Mutations of a minibinder against an ArsR-family transcriptional regulator from Clostridiaceae

Target sequence: MRILHLLSDGELCACELEGILSMSQSNVSRHLAKLNEALVTDYRKDAKYSYYRLKKETLKSYPFISSMIESLKGEKIYEEDRKRLQEYRVKNYNCESLKDNVLLFMNEERIV

Starting binder sequence: SVEEAIEKQKDFLKETEEKQKSDPSEAGRKDVKLMAAIALTFLEFNKDFFGPEAGKEDKPELERRFGDLYNN

In silico complex, binder last:
């Protein structure tokens, strides 16, 4: 659900999802593969990166997906993920720049 | 809320079961299989979807029933 919540706001590549969600590459890849297999997401390649998005045809055919995402928007874990997404977009990062700046981006989220 | 999300998953289960009964064609069986696959994918993220303790007993039953639909 965290991946779907972030994708409801636009396209993201796998490395962006890894950084925002603080998830391993293998974990993000596994979840995206299952979502793509279920036709919930699709992707496009742009240069060297694959950009994932919610598949609008599936959301129209199965409105339950959108309803569940909306029902969970108030939960704390999703609020934290959305705040990280907003910081990412405000700083105008992209998949290429995030690869080099992951520590700097995540330092604002580190708290002892 | 998590309670709302669980209820929507239960409603989707009923919708899926009704589809299986109402459309026995090959196309209908493919639709039911896809509906079940979507639901099982969401249940895989049980912790994020239902919360730590909320709907804990509901998840195994939902997983079993959607699994049956997917395999049948």

All structures here are computed, and every statement about binding is a prediction from the score of a modelled interface, not a measurement.

1. Lys8→Leu in the binder ranks better than the starting design. Lys8, in helix 1, lies against the target's Ser67, Met68 and Ser71; leucine keeps the first two and exchanges Ser71 for Phe64. A nonpolar side chain probably suits the greasy Phe64 and Met68 surface better than a charged one. This mutant becomes the reference.

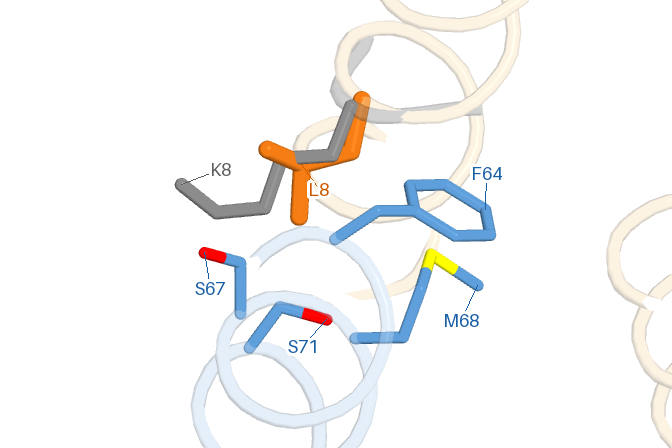
Lys8→Leu, with the old side chain in gray, the new one in orange, and target residues Phe64, Ser67, Met68 and Ser71 in blue. These views use one predicted model apiece and draw its polar contacts as dashes; the text follows the consensus of the predictions, so the two can differ.

2. Phe42→Tyr is predicted to diminish binding sharply. From helix 2, Phe42 reaches into a hydrophobic pocket formed by the target's Met1, Leu4, Phe64, Ile65 and Met68. The mutant cannot be placed reliably on the target, so its contacts are unknown, but burying a hydroxyl among nonpolar side chains is a plausible cost. Phe42 stays.

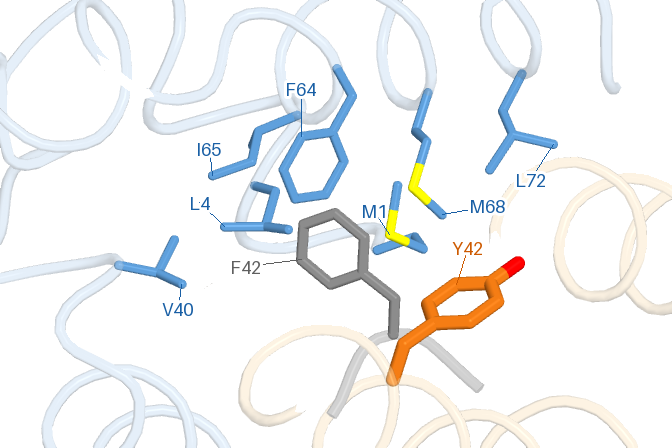
Phe42→Tyr among target residues Met1, Leu4, Val40, Phe64, Ile65, Met68 and Leu72.

3. Ser1→Asn ranks far worse than the reference. Ser1, at the binder's N-terminus, forms a hydrogen bond from its backbone to that of the target's Ser71. Asparagine could in principle do the same, yet the mutant yields no trustworthy complex. The contacts do not explain the drop, and serine is retained.

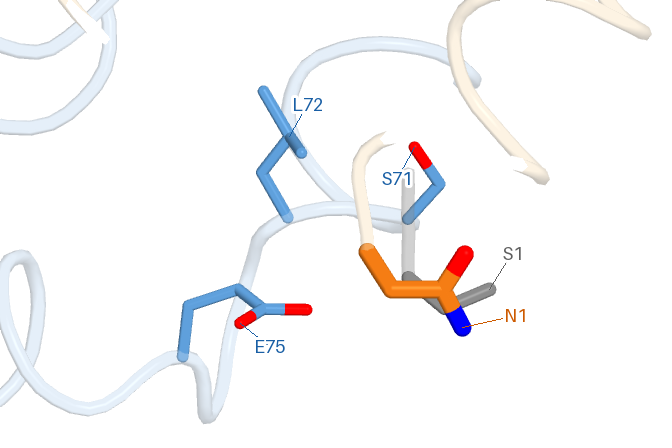
Ser1→Asn beside target residues Ser71, Leu72 and Glu75.

4. With Phe50→Leu, the ranking is about the same. The phenylalanine, in helix 2, meets the target's Leu72, Glu75 and Tyr78, whereas leucine reaches only Leu72. A smaller hydrophobic side chain appears sufficient in this background, but it offers no advantage and the reference keeps Phe50.

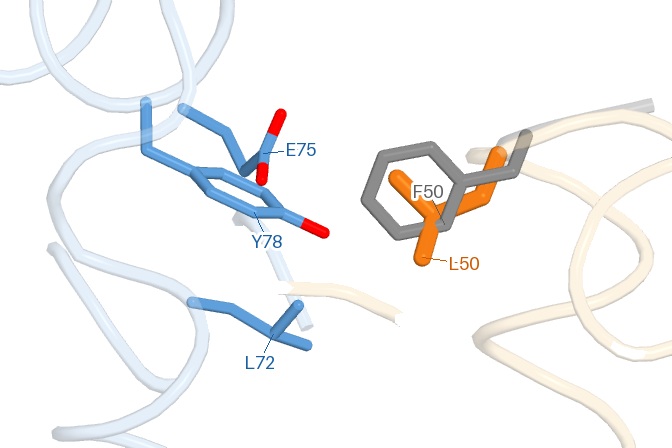
Phe50→Leu with target residues Leu72, Glu75 and Tyr78.

5. Glu4→Leu is expected to hurt binding badly. Glu4, in helix 1, only grazes the target's Ser71, and the binding mode of the leucine mutant is too uncertain to interpret. So slight a contact cannot account for so large an effect. The mutation is dropped.

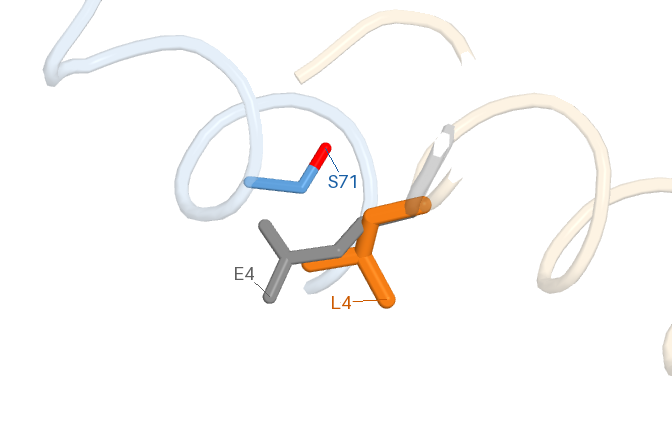
Glu4→Leu next to the target's Ser71.

6. Phe49→Asp ranks far better. Phe49, in helix 2, rests against the target's Arg2 alone. Aspartate keeps that contact, adds one with Tyr78, and hydrogen-bonds to both Tyr78 and the backbone of the target's Met1. The binder's neighbouring Phe50 also gains a contact with the target's Ile77. The likely reason for the gain is that a compact carboxylate satisfies hydrogen-bond donors that a phenyl ring cannot. The reference now carries Leu8 and Asp49.

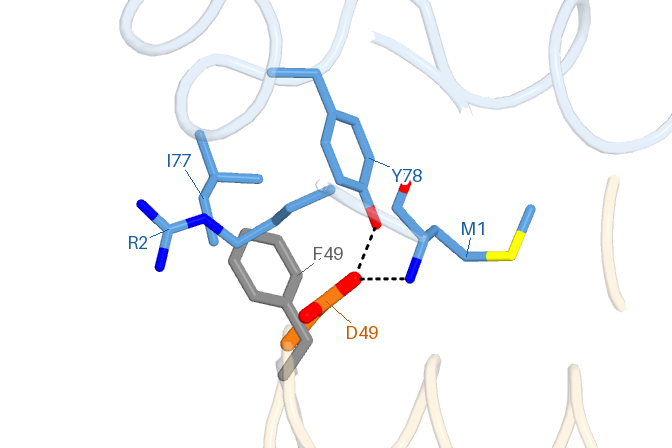
Phe49→Asp with target residues Met1, Arg2, Ile77 and Tyr78.

7. Glu44→Asp leaves predicted binding essentially unchanged. Glu44, in helix 2, forms salt bridges with the target's Arg30 and Lys34 and lies along the lysine side chain. Aspartate, one methylene shorter, loses both bridges and only brushes Lys34. These ion pairs may contribute little overall, as is common where water competes for the charges. The reference keeps Glu44.

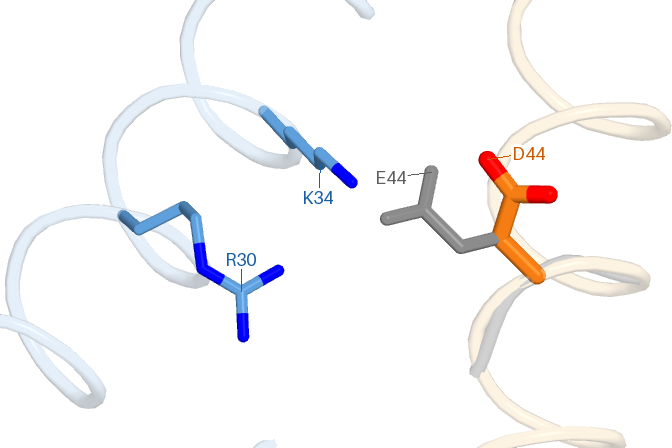
Glu44→Asp opposite target residues Arg30 and Lys34.

8. Leu8→Asn is inferior to the reference by the score. Leucine touches the target's Phe64, Ser67 and Met68; asparagine stays against Phe64 and makes a hydrogen bond to the Ser67 backbone, but loses Met68. The new bond apparently does not repay the lost hydrophobic packing, which agrees with leucine also outranking lysine here. Leu8 stays.

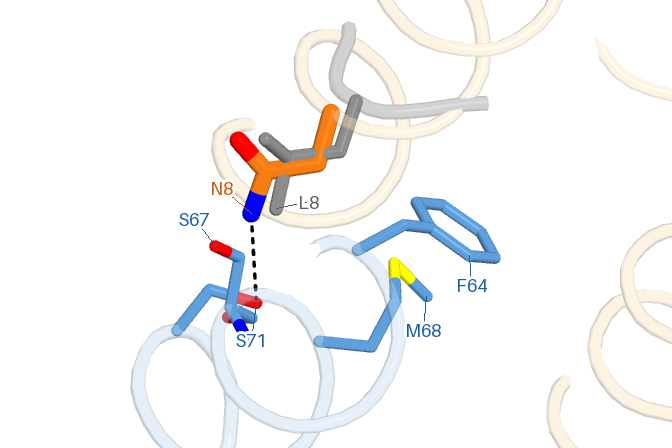
Leu8→Asn against target residues Phe64, Ser67, Met68 and Ser71.

9. Phe42→Leu ranks about level with the reference. Phe42 here contacts the target's Met1, Leu4, Val40, Phe64, Ile65 and Met68. Leucine retains Met1, Phe64 and Met68, while the binder's Thr41 picks up a contact with the target's Lys34. Set beside the tyrosine mutant, this suggests that keeping the pocket nonpolar matters more than filling it completely. The mutation is not carried forward.

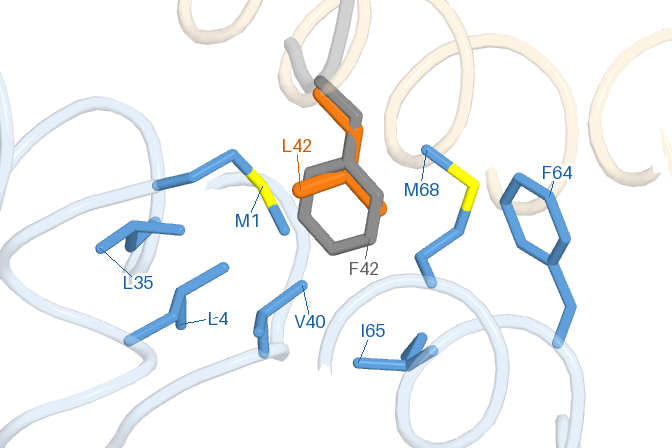
Phe42→Leu among target residues Met1, Leu4, Leu35, Val40, Phe64, Ile65 and Met68.

10. Ser1→Arg is expected neither to help nor to hurt. The main-chain hydrogen bond with the target's Ser71 survives, and the binder's Glu4 settles more closely against that serine. Tolerance makes sense for a contact made through the backbone, although it leaves the asparagine result, obtained on an earlier reference, unexplained. Ser1 remains.

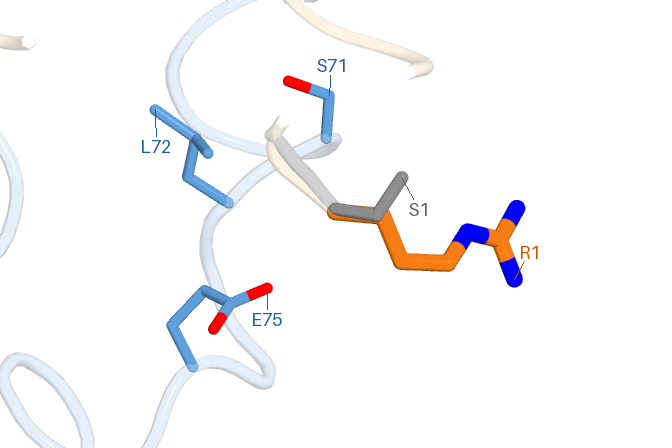
Ser1→Arg beside target residues Ser71, Leu72 and Glu75.

11. Glu4→Arg scores much like the reference. Arginine makes fuller contact with the target's Ser71 than glutamate does, while the binder's Asp49 loses its contact with the target's Arg2. The two changes may offset each other, or both may be minor; either way, position 4 does not seem to need a negative charge. The reference is unchanged.

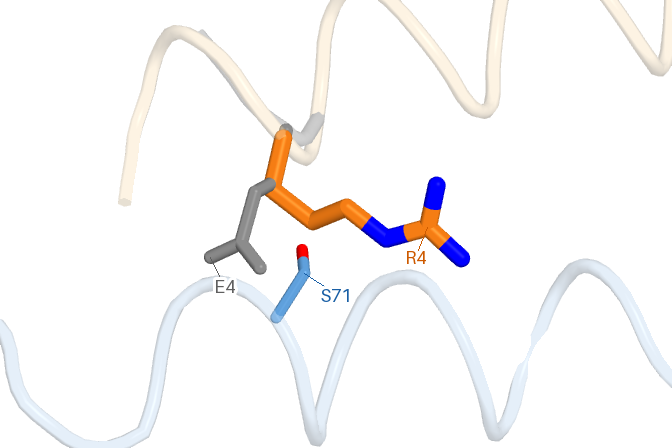
Glu4→Arg next to the target's Ser71.

12. For Asp49→Gln, the prediction is greatly diminished binding. Aspartate hydrogen-bonds to the target's Tyr78 and Met1 backbone and sits against Arg2, whereas no dependable arrangement emerges with glutamine. Polarity alone is evidently not enough: a longer, neutral amide may miss the geometry of those bonds, and it offers no charge to complement Arg2. Asp49 is kept.

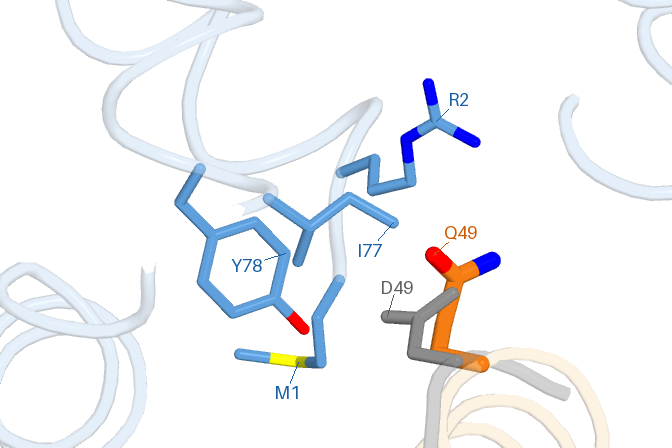
Asp49→Gln with target residues Met1, Arg2, Ile77 and Tyr78.

13. Asp49→Trp is far inferior by the score. The indole lies against the target's Met1, Leu72 and Tyr78 but replaces neither of aspartate's hydrogen bonds. Nearby binder residues suffer too: Phe45 loses the target's Met1, Asp48 its hydrogen bond to the target's His31, and Phe50 the target's Ile77. As with the original phenylalanine, a bulky aromatic seems a poor match for this polar site. The reference again keeps Asp49.

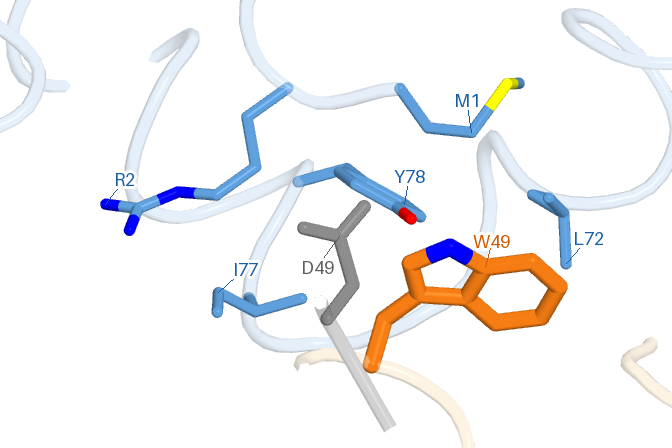
Asp49→Trp with target residues Met1, Arg2, Leu72, Ile77 and Tyr78.

14. Phe12→Asp ranks far worse. Phe12, in helix 1, nestles against the target's aromatic Tyr62 and Phe64, and the mutant has no reliably modelled position on the target. Aspartate presumably removes that packing and puts a charge beside the rings, where shedding its water would be costly. Phe12 is retained.

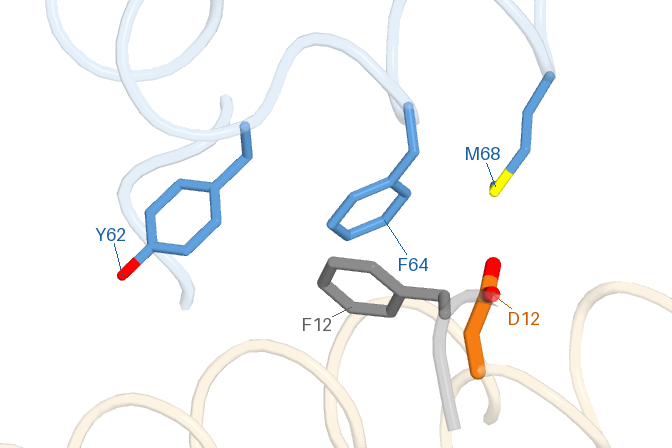
Phe12→Asp near target residues Tyr62, Phe64 and Met68.

15. Gln9→Met is expected to hurt binding. Both side chains reach from helix 1 to the target's Phe64 and Met68, so the local contacts do not explain the difference. Farther away, the binder's Asp49 gains a contact with the target's Ile77, and Asp48 loses its hydrogen bond to the target's His31. This may reflect a small shift in how the binder sits, though neither change is clearly the cause. Gln9 stays.

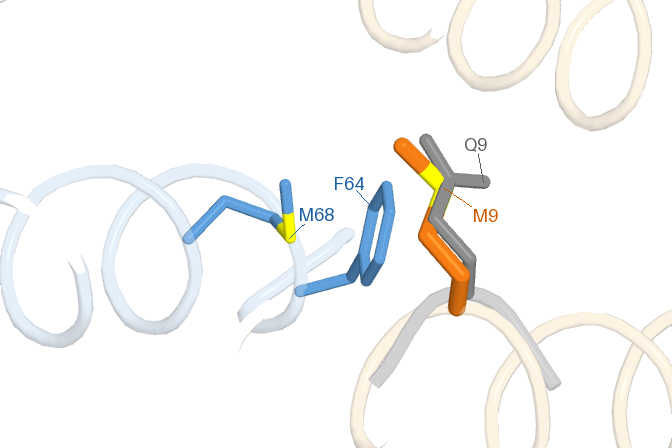
Gln9→Met against target residues Phe64 and Met68.

16. Phe42→Tyr, now made on the reference containing Asp49, again ranks far worse. Phenylalanine is enclosed by the target's Met1, Leu4, Val40, Phe64, Ile65 and Met68, and tyrosine once more gives no credible complex. The same outcome in both backgrounds supports the inference that this pocket has neither the room nor a partner for the hydroxyl. The mutation is discarded.

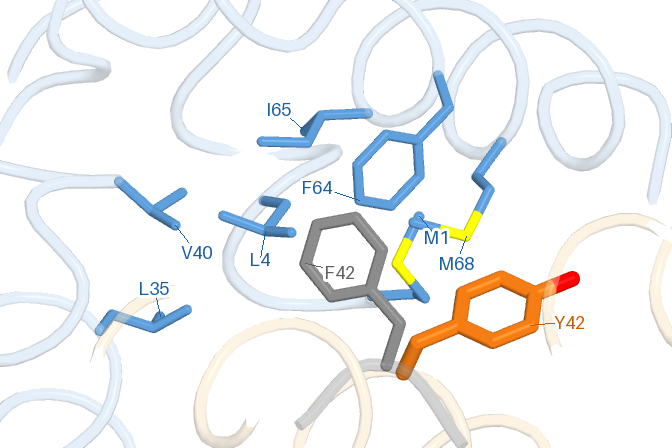
Phe42→Tyr among target residues Met1, Leu4, Leu35, Val40, Phe64, Ile65 and Met68.

17. Leu34→Phe is predicted to diminish binding. At this helix 2 position, both residues contact the target's Ala38, Leu39 and Tyr62. The larger ring finds no new partner and may fit the surface less comfortably than branched leucine, although the contacts alone do not show why. Leu34 remains.

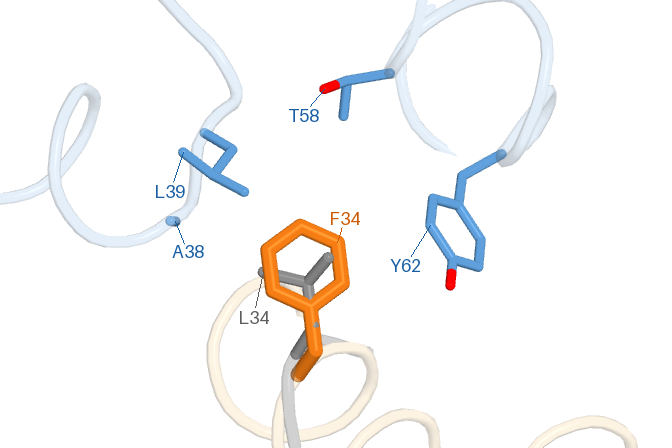
Leu34→Phe with target residues Ala38, Leu39, Thr58 and Tyr62.

18. Asp48→Lys makes no appreciable difference to the ranking. Asp48, in helix 2, hydrogen-bonds to the target's His31. Lysine gives up that bond and brings a positive charge close to the target's Arg30, which also loses its salt bridge with the binder's Glu44. These changes look unfavorable, so the level outcome suggests that this polar patch carries little weight. The reference keeps Asp48.

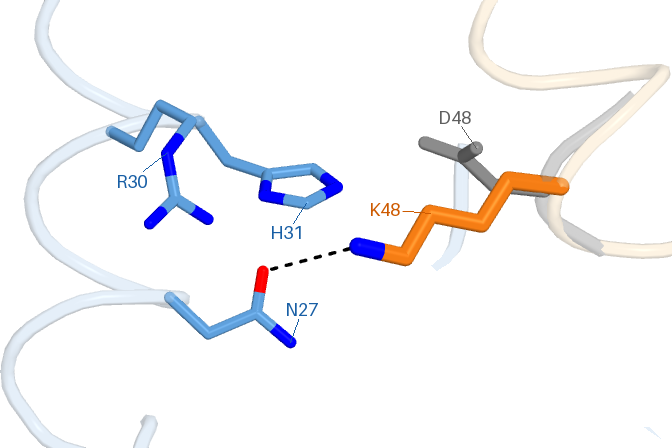
Asp48→Lys near target residues Asn27, Arg30 and His31.

The best design overall is mutant 6, which combines Lys8→Leu with Phe49→Asp. It ranks far better than the start, and its interface is modelled with confidence.

Final binder sequence: SVEEAIELQKDFLKETEEKQKSDPSEAGRKDVKLMAAIALTFLEFNKDDFGPEAGKEDKPELERRFGDLYNN

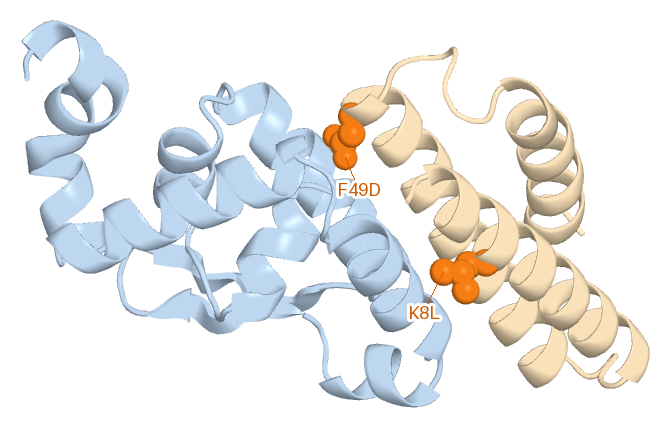
The final complex, with the target in pale blue, the binder in pale orange, and the changed side chains Leu8 and Asp49 as orange spheres.

The predictions favor a binder that covers the target's hydrophobic surface around Tyr62, Phe64 and Met68 with well-fitted nonpolar side chains. Helix 1 supplies Leu8 and Phe12, and helix 2 supplies Leu34 and the pocket-filling Phe42, where leucine serves about equally well. The binder's Ala5, Met35, Ile38 and Phe45 extend the packing in the model but are not varied, and Phe50 can give way to leucine, at least alongside Phe49. The clearest polar preference is at binder position 49, where a short, acidic aspartate can hydrogen-bond to the target's Tyr78 and Met1 backbone. By contrast, the bonds from Glu44 and Asp48 to the target's Arg30, His31 and Lys34 appear dispensable when either position is changed alone.

The predictions disfavor lysine or asparagine at binder position 8, aspartate at 12, a tyrosine hydroxyl at 42, and aromatics or glutamine at 49. Extra hydrophobicity or bulk is no general remedy, since methionine at 9 and phenylalanine at 34 both rank worse. Near the binder's N-terminus, arginine is tolerated at 1 or 4, while asparagine at 1 and leucine at 4 are best avoided, for reasons the modelled contacts do not reveal.